# Side-chain substitutions in a nanobody against a chromosome partitioning protein

The target is a chromosome partitioning protein from Mycobacteriaceae.

Target sequence: MSTARPSRNPHLSSTTVPHQKSETVQQEEHPVTRFVTTDPTAAAAATEALRDAASQFRATITGASQKLEGHPEDPFTADDALAGLERWVRGEKSRRRRVGRLLLLLAETGVSERALADRIGLGRHAVGQLIADARVEREADA

Starting nanobody (VHH), numbered sequentially like the target: QVQLQESGGGLVQAGGSLRLSCAASGNTFDTENMGWYRQAPGKEREFVAAIYWRGRTDYADSVKGRFTISRDNAKNTVYLQMNSLKPEDTAVYYCASIDFDYWGQGTQVTVSS

Folding the sequences together gives this model.
């Protein structure tokens, strides 16, 4: 039973224009930027909302982080560690909603879903689903 | 889990002040990270302020210096003191558990020119 372990190719493979992938051709993806906006006004509005979206996400991280600090003048206990883990694990849905909102706003600034997925290391389907869910939530809140 | 009820909203002239309260019930309030958010008609809900269980606070830039969040663990209550109010502060204000997205029903704040 063999497993392919590709690759270690660190080189400057990024150097060459992978354009030459004759087999799987999409349209001219190389010279075409993935960050094109067709509505600069909407992109500017989305850009202005990014700070709020980031602030909301940061608050959830700060809250969980402070649970892991425990009480500064007391010894750190197993119970403190468990409390921090509890907040992190139980808060996952809320954090994913904040990630989804950030992704939605970033897409509205002109960043393609493919570029977002590539940059943050999630699958394209996962990014698309997070954005779709965020869009539904925004419409429900309007 | 907490149940949240906001109060203290109303109509106020620009430059005025209001104090919102958020009464929490149902569990371990002292260890909850709490926040205030607001939503104007037709807009997304936006962050206003957070207070963490050890008392650290964070504010949106648009309210920093004018609004103060605080908590009284003996009363299971979070407050938002809003000073130097502007018409742009007009919104429904929501109290929330930051980590879990539990929200109150909201209280209307209207700031007239």

All structures and effects here are computed predictions, with nothing measured in a laboratory.

## Step 1: F100L

Replacing F100 in the binder's CDR3 with leucine leaves predicted stability about the same, so the starting design remains the current lead. The phenylalanine ring lies against target R87, R90 and G91, whereas leucine reaches only R90. Binder N33 also loses its hold on target G63. The contacts do not explain why these losses cost so little, though a smaller hydrophobic group may be enough here.

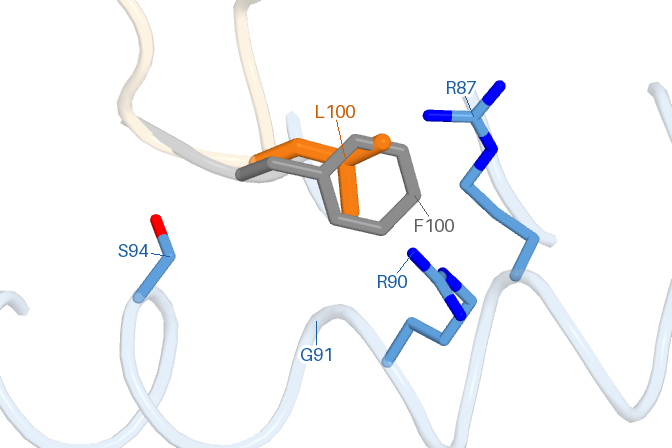
F100L beside target R87, R90, G91 and S94, with the old side chain in gray, the new one in orange and target residues in blue. The close-ups each come from a single predicted structure, whose polar contacts are dashed; the discussion ignores those that don't recur across predictions.

## Step 2: R54E

The CDR2 substitution R54E is predicted to destabilize the complex and is dropped. Arginine forms a salt bridge with target E69 and rests against both E69 and P72. Glutamate gives these up, instead touching and hydrogen bonding to target Q66. Binder R56 takes over the pairing with E69, but this apparently does not make up for reversing the charge near an acidic target residue.

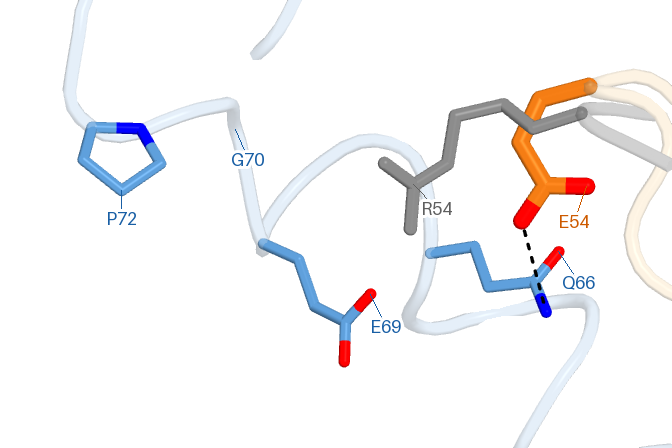
R54E with target Q66, E69, G70 and P72.

## Step 3: D99E

Lengthening D99 in CDR3 to glutamate is predicted to stabilize the complex. The aspartate only grazes the target. Glutamate forms a salt bridge with target R87, lies against G63 and R87, and hydrogen bonds to the backbone of A64. Nearby, binder Y102 gains a hydrogen bond to target R90.

Both acids carry the same charge, so the likely advantage is reach: an extra methylene lets the carboxylate meet its partners. The D99E variant becomes the current lead.

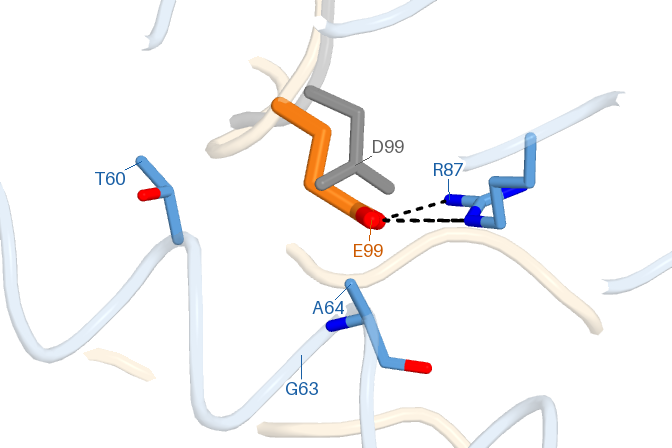
D99E with target T60, G63, A64 and R87.

## Step 4: Y52Q

A large predicted destabilization follows from Y52Q in CDR2, and the substitution is discarded. Tyrosine covers target A59, T62, G63 and Q66, a stretch of helix where small side chains leave room for a flat ring. The glutamine variant cannot be placed reliably on the target, so its contacts are unknown. A flexible amide probably cannot supply the broad, rigid surface that the ring provides.

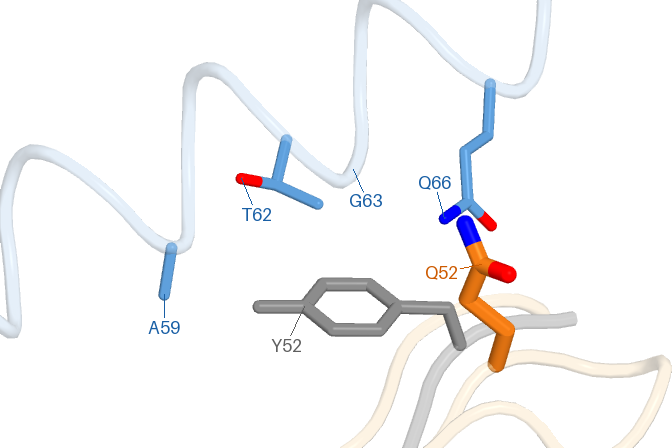
Y52Q laid onto the earlier design's pose, with target A59, T62, G63 and Q66.

## Step 5: D101Q

With D101Q in CDR3, the complex is predicted to be less stable, and the current lead keeps its aspartate. That residue forms salt bridges with target R97 and R98 and a hydrogen bond with S94. Glutamine still hydrogen bonds to R97 and touches R98, but a neutral amide cannot form an ion pair, which is the likely cost. Elsewhere, binder R54 leaves target P72, and binder Y102 loses its bond to target R90.

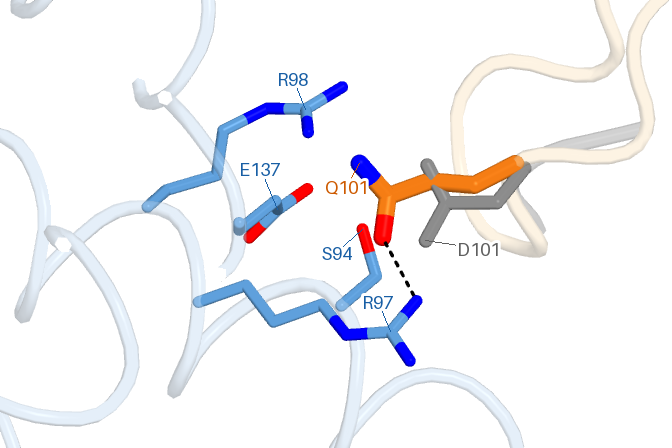
D101Q with target S94, R97, R98 and E137.

## Step 6: F100L

Made this time alongside E99, F100L has no appreciable predicted effect and is not adopted. As before, leucine keeps contact with target R90 while giving up R87 and G91. The hydrogen bond from binder Y102 to target R90 also disappears. The same result in both backgrounds suggests that position 100 does not require an aromatic ring.

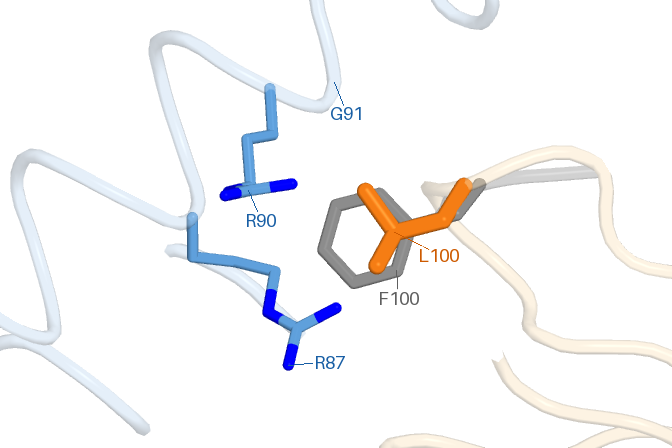
F100L with target R87, R90 and G91.

## Step 7: Y52L

Leucine in place of binder Y52 is predicted to destabilize the complex severely, so tyrosine stays. Its contacts with target A59, T62, G63 and Q66 give way to a model too uncertain to interpret. Since polar glutamine and nonpolar leucine both fare badly, hydrophobicity alone seems insufficient. The size and flat shape of tyrosine probably matter, although these variants do not separate the role of the ring from that of its hydroxyl.

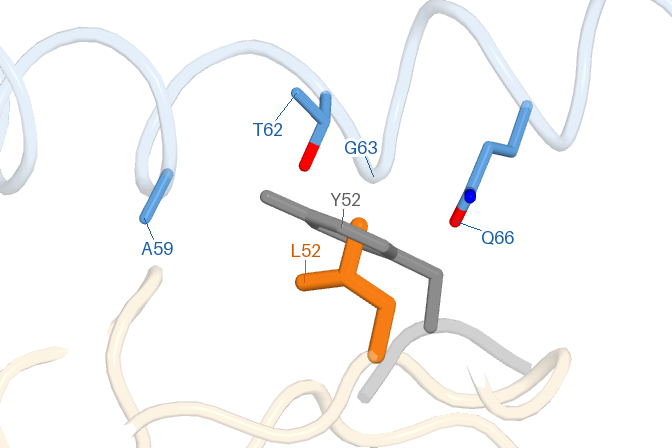
Y52L with target A59, T62, G63 and Q66.

## Step 8: N33T

In CDR1, N33T lowers the predicted stability of the complex and is set aside. Asparagine sits against target G63 and hydrogen bonds to its backbone, which is accessible because glycine has no side chain. Threonine only brushes G63 and R87, plausibly because its shorter, branched side chain cannot reach as far. Binder F29 picks up contacts with target E86 and R87, while binder Y102 loses its bond to R90.

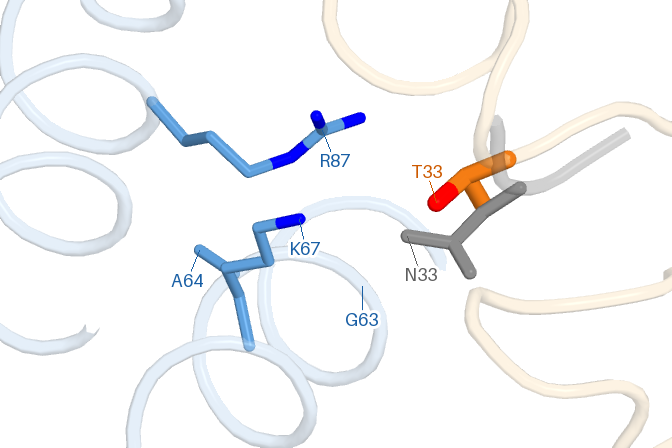
N33T with target G63, A64, K67 and R87.

## Step 9: Y102S

Predicted stability is essentially unchanged by Y102S at the end of CDR3, and the current lead stands. Tyrosine hydrogen bonds to target R90, whereas serine makes no lasting contact with the target. That bond therefore appears to contribute little, as is common where water can replace a polar partner. Its loss is unlikely to explain the outcomes of steps 5 and 8.

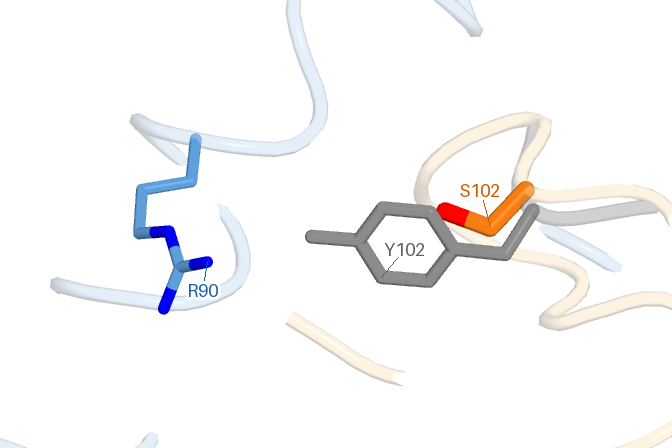
Y102S with target R90.

## Step 10: F100R

Putting arginine at binder position 100 is predicted to destabilize the complex greatly, so F100 is retained. The ring's packing against target R87, R90 and G91 has no identifiable replacement, because the variant lacks a dependable binding arrangement. Leucine is tolerated here, so losing the ring is an unlikely explanation by itself. More probably, a positive charge is repelled by the surrounding target arginines.

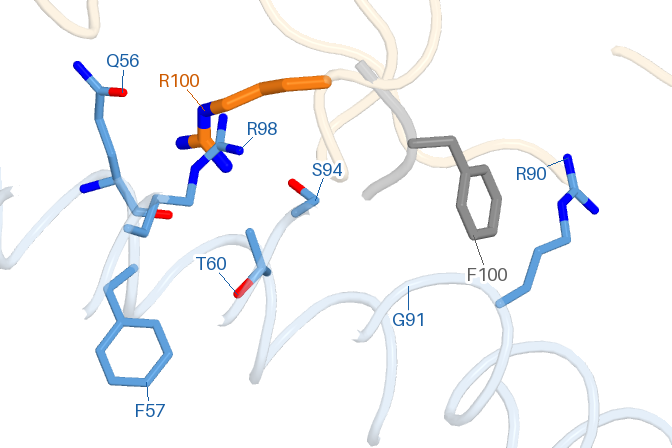
F100R laid onto the earlier design's pose, with target Q56, F57, T60, R90, G91, S94 and R98.

## Step 11: Y102K

The substitution Y102K is predicted to be roughly neutral and is not carried forward. Lysine gives up the tyrosine's hydrogen bond to target R90 and finds no consistent partner. In the framework, binder F47 also loses its packing against target Q56. A positive charge is tolerated here, unlike at position 100, presumably because this side chain can stay clear of the target.

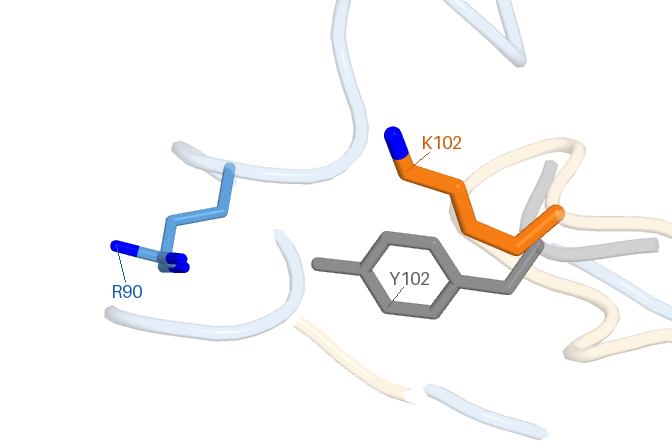
Y102K with target R90.

## Step 12: F29D

Exchanging F29 in CDR1 for aspartate is predicted to stabilize the complex, and this variant becomes the current lead. Phenylalanine has no persistent target contact, while D29 hydrogen bonds to target R87 through its own backbone. Its neighbors also engage: binder D30 pairs with target R90, and binder E32 with target K67. In CDR3, E99 gains packing against target A64, and Y102 loses its bond to R90.

The new contacts do not involve the aspartate side chain. The benefit may therefore come from removing the bulky ring and letting the loop settle differently.

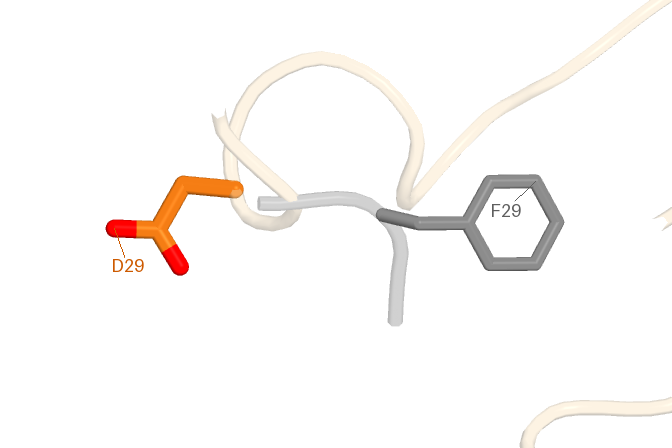
F29D with the old binder laid onto the new pose and no target residue close enough to be drawn.

## Step 13: I98V

Trimming I98 in CDR3 to valine brings a predicted stabilization, and the substitution joins D99E and F29D in the current lead. Both side chains nestle against target A59 and T60, but V98 adds a hydrogen bond from its backbone to T60. Binder F47 also comes to rest on target S55. Valine is similarly branched and hydrophobic with one less carbon, so it may simply fit more comfortably against the helix.

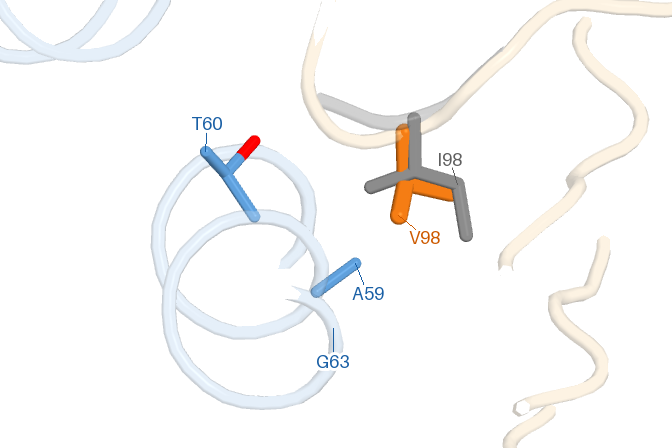
I98V with target A59, T60 and G63.

## Step 14: D29K

Reversing the charge at binder position 29 with D29K makes little difference to predicted stability, so aspartate stays. Lysine keeps the same backbone hydrogen bond to target R87. Similar results for opposite charges support the idea that step 12 benefits from removing phenylalanine rather than from adding an acid. Binder V98 loses its backbone bond to target T60, suggesting that this bond alone does not explain step 13.

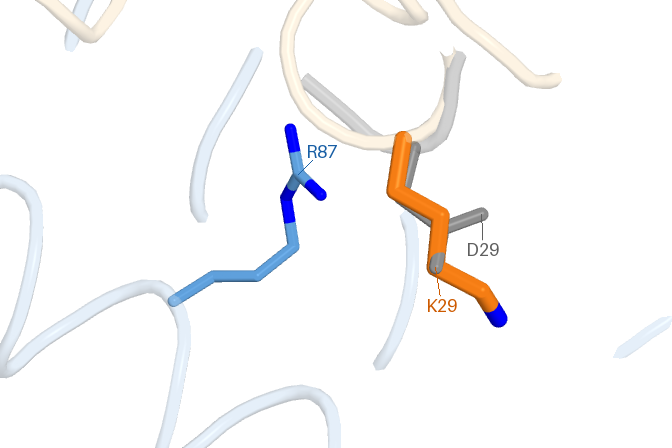
D29K with target R87.

## Step 15: W53S

The complex is predicted to be about as stable with W53S in CDR2 as without it, and the current lead is unchanged. Tryptophan spreads across target Q66, K67 and H71, whereas serine only skims Q66. The backbone bond between binder V98 and target T60 is again absent. The contacts do not explain this tolerance, and the contrast with neighboring Y52 shows that extensive contact need not make a residue essential.

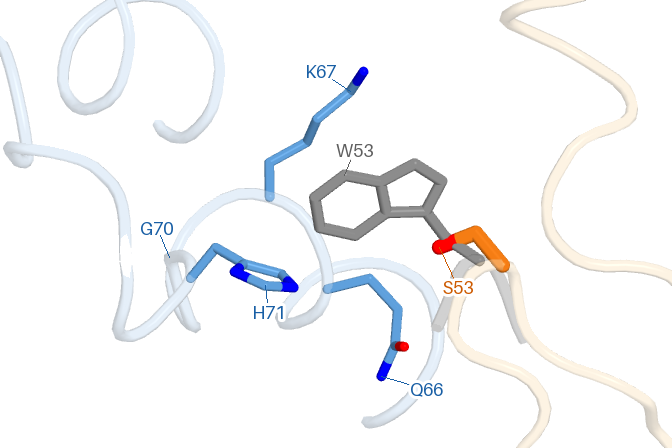
W53S with target Q66, K67, G70 and H71.

## Step 16: E99D

Returning binder E99 to aspartate is predicted to destabilize the complex, so glutamate is kept. In the current lead, E99 packs against target G63 and A64, forms a salt bridge with R87, and hydrogen bonds through its backbone to S94. Aspartate retains only the salt bridge, and binder V98 loses its bond to target T60. Together with step 3, this suggests that glutamate's length matters for packing as well as for delivering a charge.

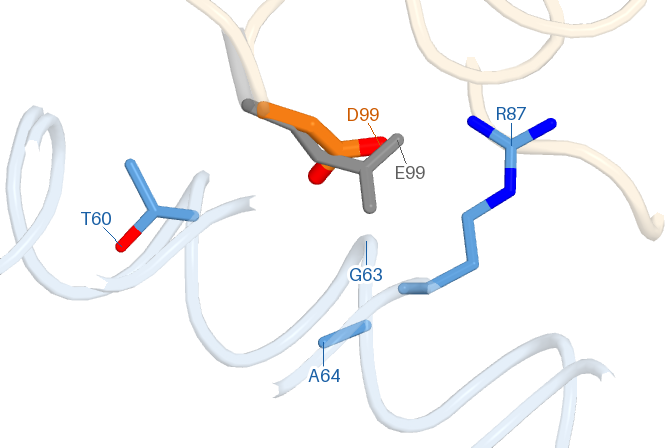
E99D with target T60, G63, A64 and R87.

## Step 17: Y102M

Methionine at binder position 102 neither stabilizes nor destabilizes the predicted complex appreciably, and tyrosine remains. In the current lead, Y102 makes only glancing contact with target R90, and methionine has no stable partner. A salt bridge appears between binder D61 and target R51 without an overall benefit. Serine, lysine and methionine are all tolerated, suggesting that this side chain contributes little.

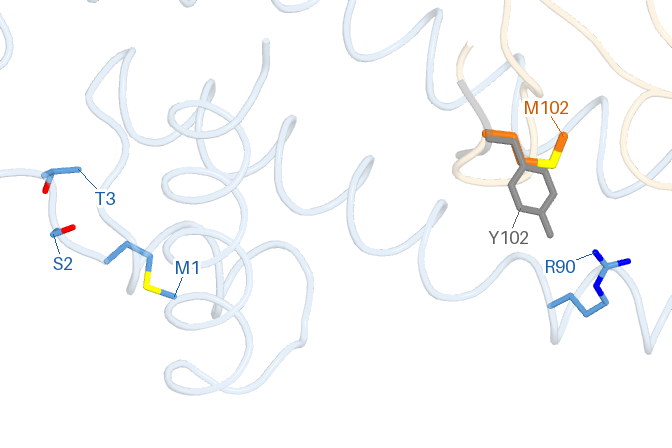
Y102M with target M1, S2, T3 and R90.

## What this target wants from a binder

The best design overall carries F29D, I98V and D99E. It has a confidently modelled interface and is predicted to form a much more stable complex than the starting nanobody.

Final sequence: QVQLQESGGGLVQAGGSLRLSCAASGNTDDTENMGWYRQAPGKEREFVAAIYWRGRTDYADSVKGRFTISRDNAKNTVYLQMNSLKPEDTAVYYCASVEFDYWGQGTQVTVSS

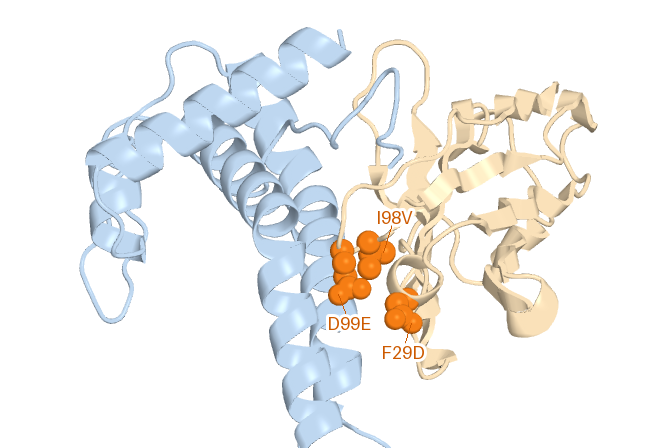
The whole final complex, with the target in pale blue, the binder in pale orange and side chains that differ from the start as orange spheres.

Along the target's arginine-rich helix, the predictions favor an acidic CDR3: the longer glutamate at binder position 99 for target R87, and aspartate at 101 for R97 and R98. Between them, position 100 suits a hydrophobic side chain, either phenylalanine or leucine. In CDR1, replacing F29 with a charged residue is favored, with little preference between aspartate and lysine.

Against the target helix spanning A59 to Q66, the predictions favor close fit: tyrosine at binder position 52, asparagine at 33 and the compact valine at 98. Just beyond, arginine at 54 complements target E69. The framework also contributes modelled contacts, including binder E44 with target R101 and R138, but these positions are untested.

The substitutions to avoid, according to the predictions, are above all glutamine or leucine at 52 and arginine at 100. Shortening E99, neutralizing D101, reversing the charge of R54 and replacing N33 with threonine are also disfavored. Positions 53 and 102 tolerate the changes tried and appear to offer the most freedom.